The target was a Cro/CI family transcriptional regulator from Planctomycetia.

Target sequence: MTADLNQQLGATIRQNRVLLGLSQEALGKRIGVTFQQIQKYEKGKNQVSLTTLVRLAEAFETTVGELVESALGKEKPESGGLSNRQMLELQKRLAKLKPHQLRGIKLLVHNLVDETD

Starting nanobody, numbered sequentially along its chain: QVQLVESGGGVVQPGRSLRLSCAASGSIPNLIRMGWYRQAPGKQRELVASINALFGSTNYADSVKGRFTISRDNSKNTMYLQMNSLKPEDTAVYYCYARVVEVISPDDAEYYNYWGQGTQVTVSS

This is the structural model for those sequences.
């Protein structure tokens, strides 16, 4: 596994962990490693063993193959130009906005959509 | 709290099609998966189809492969089940579900299912 793949896999692990609201401690506990080991995986500093990949796939309720394909960037965009992952992250971030901030975002989006017609 | 509302159930003849919808009442935080279970009279509830919210992959029961298609509209927070070539054996109450991660403490979380109320599908001559 190349160093670039370790970094890509690490980014994928972090993205999915964050989307599920899991801390590094919580993910580590679920797959039987320390949070420091999760940190190293996410930064691409350690190779992820096959056993660890299986446990990560189980924690994300997916397959090893799908997890690796996502890391390689083979995930396909959904309708509207955002992937499922991107849409979930956006929804999570929007939910943290204060009411006046959200109103501003809604207005901007409305204006941009109307301009493209 | 997540609320799920199914629609699209009904009575149809064998060989016909139905499309079920499941709409969430709002954003679903920490979503892993959405899908459909069904329960026929006198039988256990069984998985019909699911879609992974993180990766987009689908899973189907053997009895429905090739006939049913699950899909999700990310912009509408709605999930669909297209049911083609319906058989009497497909008669059941169909339940939408959403599987989420609920954080219990900084180092602990639970995987939990929210369920809809169900919609009846009846396939008869």

All structures and binding outcomes here were predicted by computation, not measured.

The first candidate carried Y111F in CDR3. The binder's Tyr111 lay against the target's Arg30, Ala59 and Glu61 and hydrogen-bonded to the Ala59 backbone. When Y111F was introduced, the predicted complex was far weaker than that of the starting design, which remained the baseline. No reliable binding pose emerged. Phenylalanine keeps the ring and lacks only the hydroxyl, so that hydrogen bond was probably an anchor.

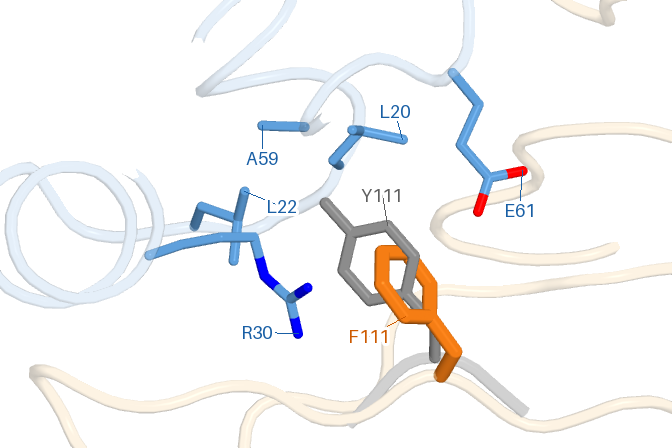
Y111F overlaid on the baseline pose, with the old side chain gray, the new one orange and target residues, including Arg30, Ala59 and Glu61, blue. Throughout, dashed lines are the polar contacts of just the one model drawn; the discussion ignores those that don't recur across predictions.

F55V changed a CDR2 ring that nestled among the target's Asn16, Phe60, Thr62, Glu66, Leu67 and Ser70. The prediction placed it far below the baseline, with no dependable arrangement of the two proteins. Valine is hydrophobic but short, and probably could not span the surface that phenylalanine covered.

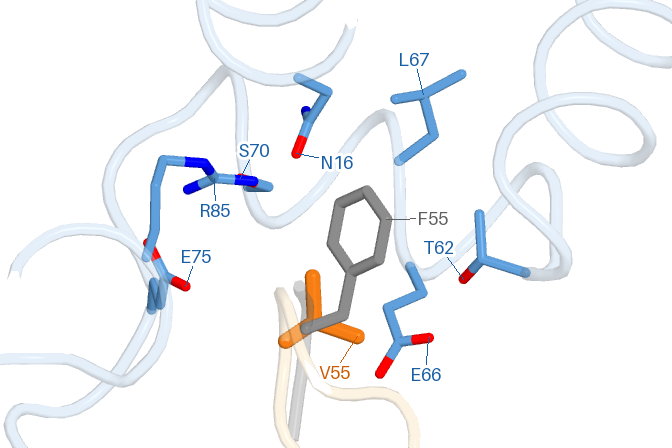
F55V overlaid on the baseline pose, near the target's Asn16, Thr62, Glu66, Leu67 and Ser70.

Y111E returned to the binder's tyrosine beside the target's Arg30, Ala59 and Glu61. With glutamate installed, the nanobody was predicted to be a far inferior binder, and its placement was uncertain. Although glutamate could in principle pair with Arg30, it removed both ring and hydroxyl, and may also have been repelled by Glu61.

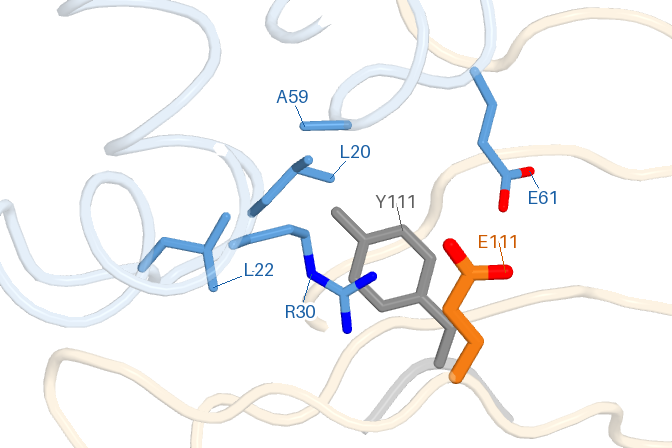
Y111E overlaid on the baseline pose, near the target's Arg30, Ala59 and Glu61.

Y111H put another aromatic ring in place of the tyrosine that bonded to the target's Ala59 backbone. Predicted binding fell steeply against the baseline, and no pose could be trusted. Histidine can donate a hydrogen bond, but its shorter reach probably kept it from standing in for the tyrosine hydroxyl.

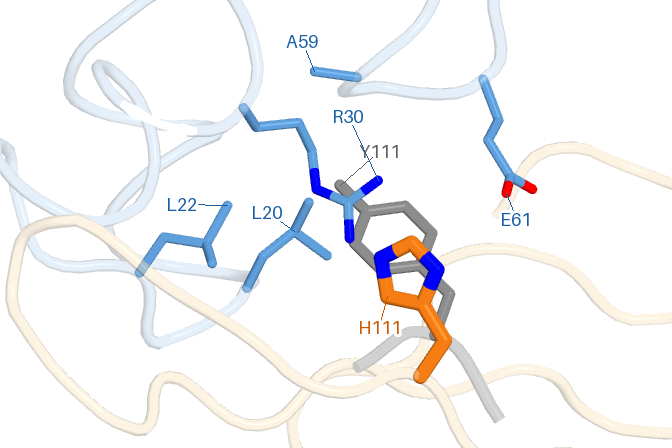
Y111H overlaid on the baseline pose, near the target's Arg30, Ala59 and Glu61.

F55Y added a hydroxyl to the binder's ring that touched the target's Phe60, Leu67 and their neighbours. After this change, the expected affinity was much lower, and the complex had no convincing geometry. The site probably fitted phenylalanine closely, leaving an added polar group without room or a bonding partner.

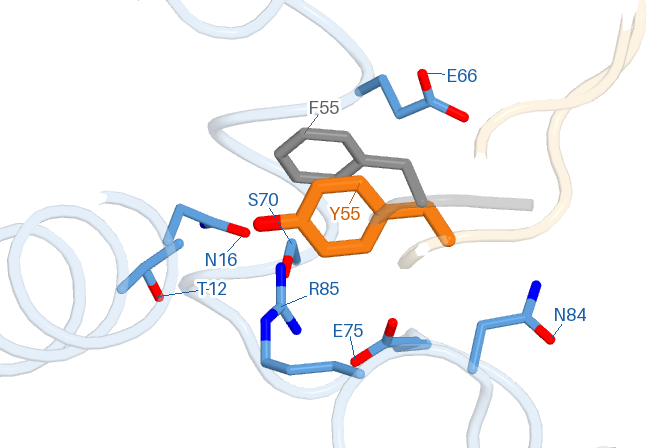
F55Y overlaid on the baseline pose, near the target's Thr12, Asn16, Glu66 and Ser70.

L31N replaced a CDR1 leucine that only grazed the target's Leu20 and Leu88. In the prediction, this candidate greatly underperformed the baseline and could not be positioned reliably. Such light contacts did not explain so large a loss. The leucine may have helped shape CDR1 in a way that polar asparagine could not.

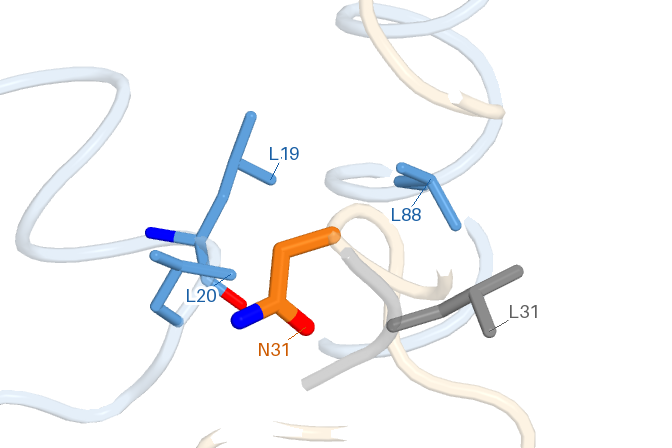
L31N overlaid on the baseline pose, near the target's Leu19, Leu20 and Leu88.

R99T changed the CDR3 arginine that leaned on the target's Glu61 and formed a salt bridge with it. When threonine was introduced, the modelled complex was far weaker, with no well-defined pose. A short, neutral side chain offers neither the reach nor the charge of arginine, so losing the salt bridge was the likely cause.

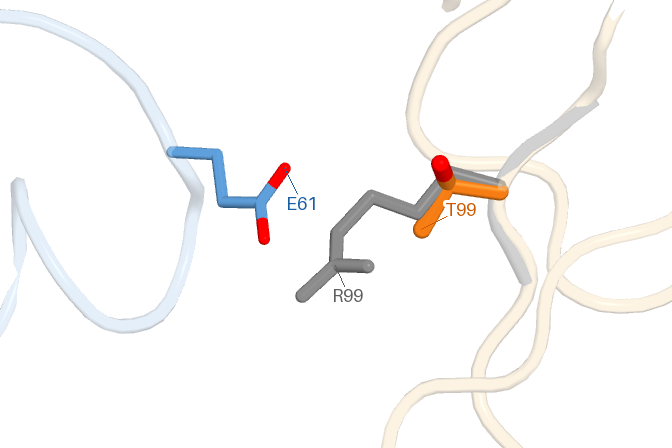
R99T overlaid on the baseline pose, near the target's Glu61.

I32L swapped isomers in CDR1, where the binder's Ile32 touched the target's Leu20 and Glu61. The prediction placed it above the baseline. Leu32 kept both contacts and also reached the target's Phe60, as the binder's Leu54 now did too. Moving the side chain's branch one carbon outward apparently gave a better fit to this hydrophobic patch. I32L became part of the baseline.

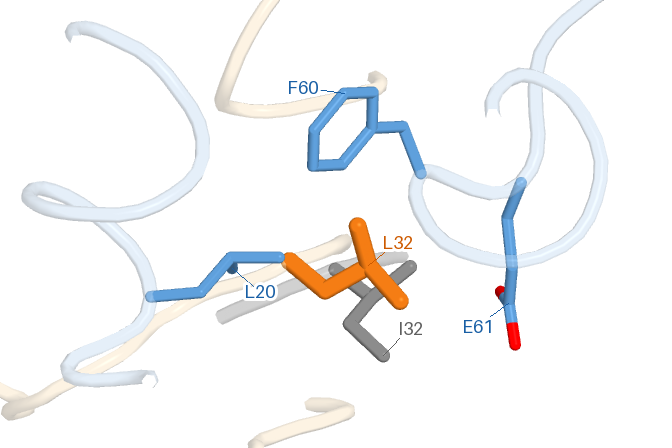
I32L with the target's Leu20, Phe60 and Glu61.

D107A changed a CDR3 aspartate that rested against the target's Glu25, acid beside acid. With alanine installed, the nanobody was predicted to be a superior binder. Ala107 still touched Glu25, so the gain probably came from removing charge repulsion while preserving the contact. The baseline now carried I32L and D107A.

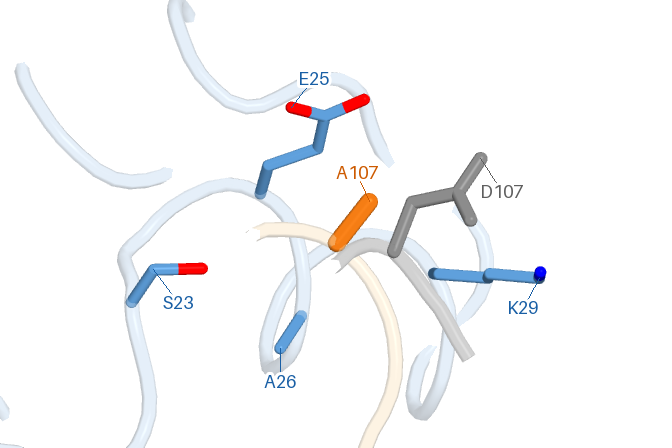
D107A with the target's Ser23, Glu25, Ala26 and Lys29.

The next candidate combined M34V in CDR1 with V100L in CDR3, at positions with no lasting target contact. Predicted binding was essentially flat, and neither change was kept. The new residues did not engage the target either. Elsewhere, the target's Arg30 gained a hydrogen bond to the backbone of the binder's Ala109 and lost one that the binder's Tyr111 made in the baseline, possibly an even trade.

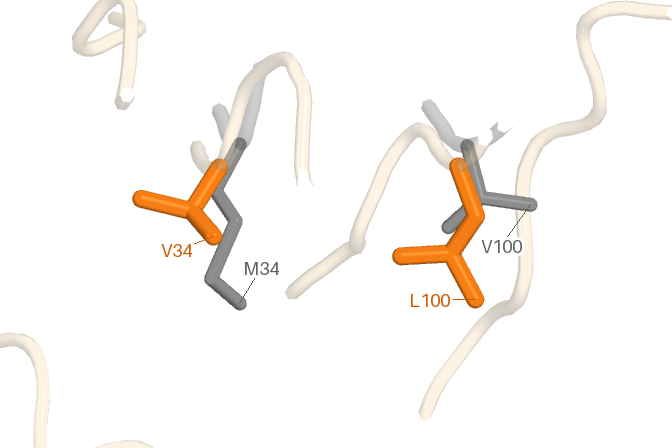
M34V and V100L, with no target residue close enough to be drawn.

D108E lengthened a CDR3 aspartate that formed a salt bridge with the target's Lys29. After the change, the computed affinity was about the same, and the baseline kept Asp108. Glu108 merely brushed the target's Ala26 and Lys29, which suggested that this particular salt bridge contributed little.

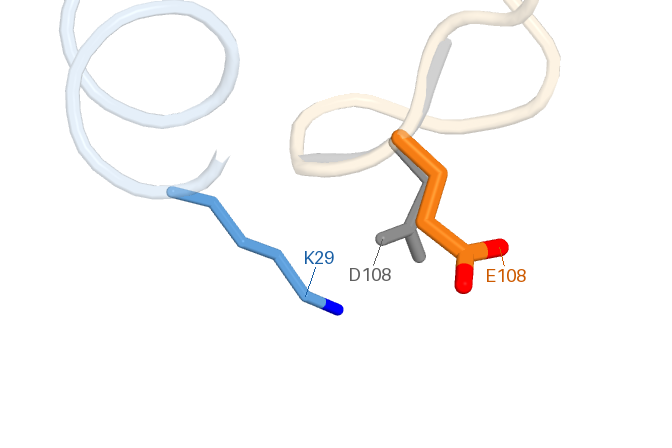
D108E with the target's Lys29.

P106R replaced a CDR3 proline whose backbone hydrogen-bonded to the target's Ser23. This candidate roughly matched the baseline in predicted binding and was not adopted. Arg106 made the same bond, and because that bond used the main chain, the choice of side chain apparently mattered little here.

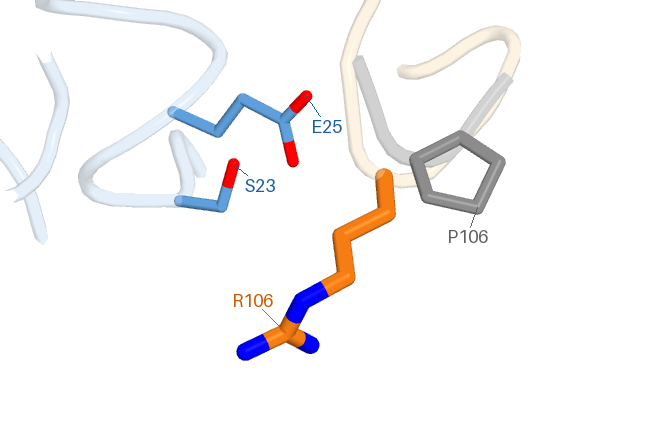
P106R with the target's Ser23 and Glu25.

S57Y changed a CDR2 serine that hydrogen-bonded to the target's Glu66. When tyrosine was introduced, the predicted complex was far weaker. Tyr57 lay against Glu66 and bonded to the target's Glu69 instead. The binder also lost the salt bridge from its Arg33 to the target's Glu61, while its Asn52 and Phe55 both lost their hold on the target's Phe60. The bulky ring probably pushed the binder out of its seat, costing more than a new hydrogen bond could repay.

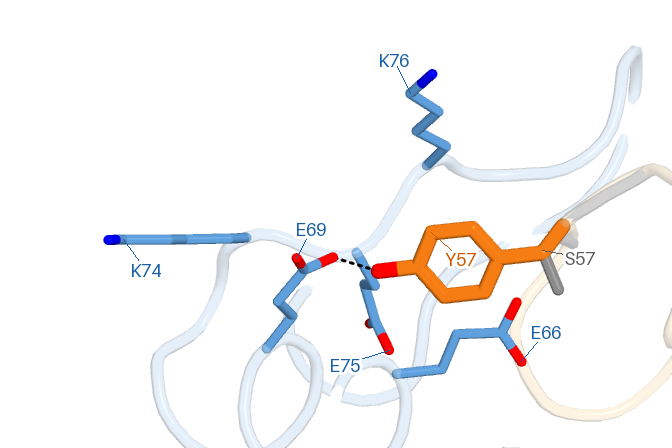
S57Y with the old binder overlaid on the new pose, near the target's Glu66, Glu69 and Lys74.

R99Y put an aromatic residue where the binder's arginine paired with the target's Glu61. The prediction ranked it far below the baseline and gave no trustworthy pose. Tyrosine is much larger than threonine yet also failed, pointing to positive charge, more than bulk, as the likely requirement.

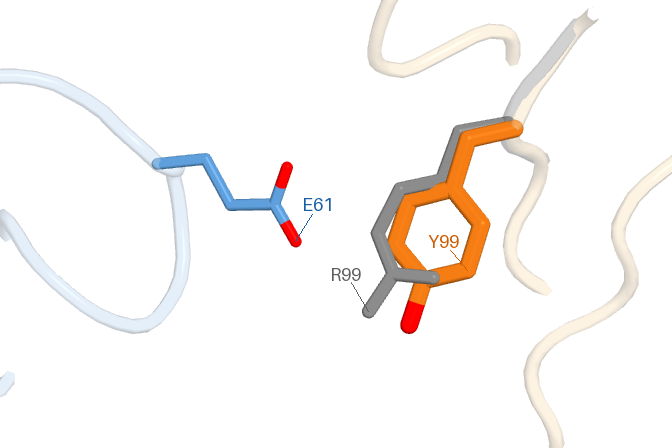
R99Y overlaid on the baseline pose, near the target's Glu61.

F55E placed an acid where the binder's phenylalanine met the target's Phe60, Glu66, Leu67 and nearby residues. With glutamate installed, the nanobody was expected to be a much poorer binder, and its position on the target was unresolved. Like valine and tyrosine, glutamate probably could not reproduce the close nonpolar fit, and Glu66 may have repelled it as well.

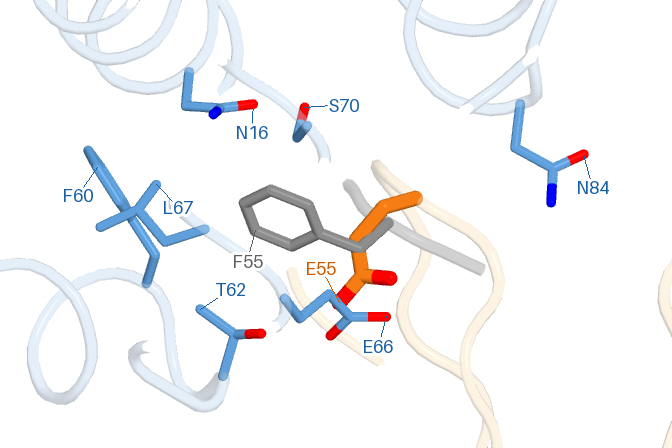
F55E overlaid on the baseline pose, near the target's Asn16, Phe60, Glu66 and Leu67.

Another candidate paired P106R with Y112V, both in CDR3. The binder's Pro106 bonded through its backbone to the target's Ser23, while its Tyr112 had no consistent target contact. Predicted binding rose against the baseline, and both changes were kept. Arg106 retained the backbone bond, and Val112 made no stable contact. The target's Arg30 again exchanged a hydrogen bond with the binder's Tyr111 for one with its Ala109 backbone, but that exchange had brought no gain before, so the contacts did not explain the result. Since P106R alone had been neutral, Y112V appeared to make the difference, alone or together with Arg106, perhaps by altering the loop's shape.

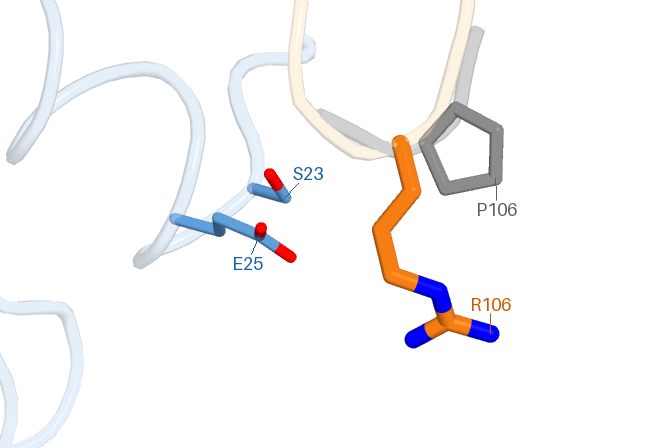
P106R, from the candidate also carrying Y112V, with the target's Ser23 and Glu25.

The best design overall carried I32L, P106R, D107A and Y112V. It was predicted to bind far better than the starting nanobody, with a confidently modelled interface.

Final sequence: QVQLVESGGGVVQPGRSLRLSCAASGSIPNLLRMGWYRQAPGKQRELVASINALFGSTNYADSVKGRFTISRDNSKNTMYLQMNSLKPEDTAVYYCYARVVEVISRADAEYVNYWGQGTQVTVSS

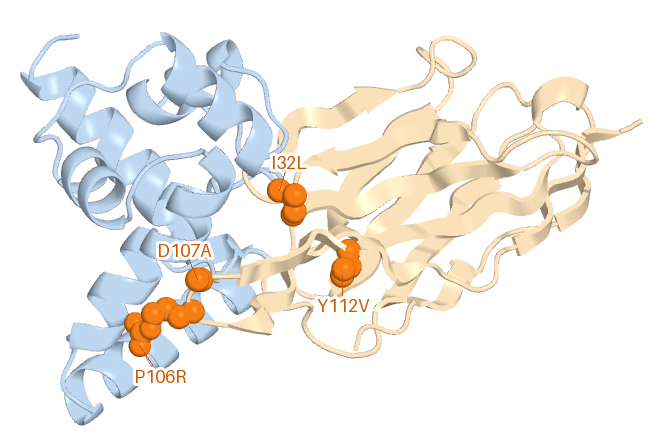
The whole final complex, with the target pale blue, the binder pale orange and the side chains changed by I32L, P106R, D107A and Y112V as orange spheres.

The predictions favored a binder built around the target's Ala59, Phe60 and Glu61 and the nearby Leu20. Three binder positions tolerated none of the replacements tried: 55 called for phenylalanine's nonpolar ring, 111 for a tyrosine whose hydroxyl reached the target's backbone, and 99 for an arginine that joined the binder's Arg33 in pairing with the target's Glu61. Leucine was preferred at binder positions 31 and 32, a small hydrogen-bonding serine at 57, and a neutral alanine at 107. Binder positions 106 and 108 were more forgiving, and valine at 112 was favored alongside Arg106.

The predictions argued against acids facing this target's glutamates, bulk at binder position 57, a polar residue at 31, and loss of the charge at 99. At 55 and 111, even adding or removing a single hydroxyl was costly. The predicted gains came from leaving those anchors intact while refining packing, charge and perhaps loop shape around them.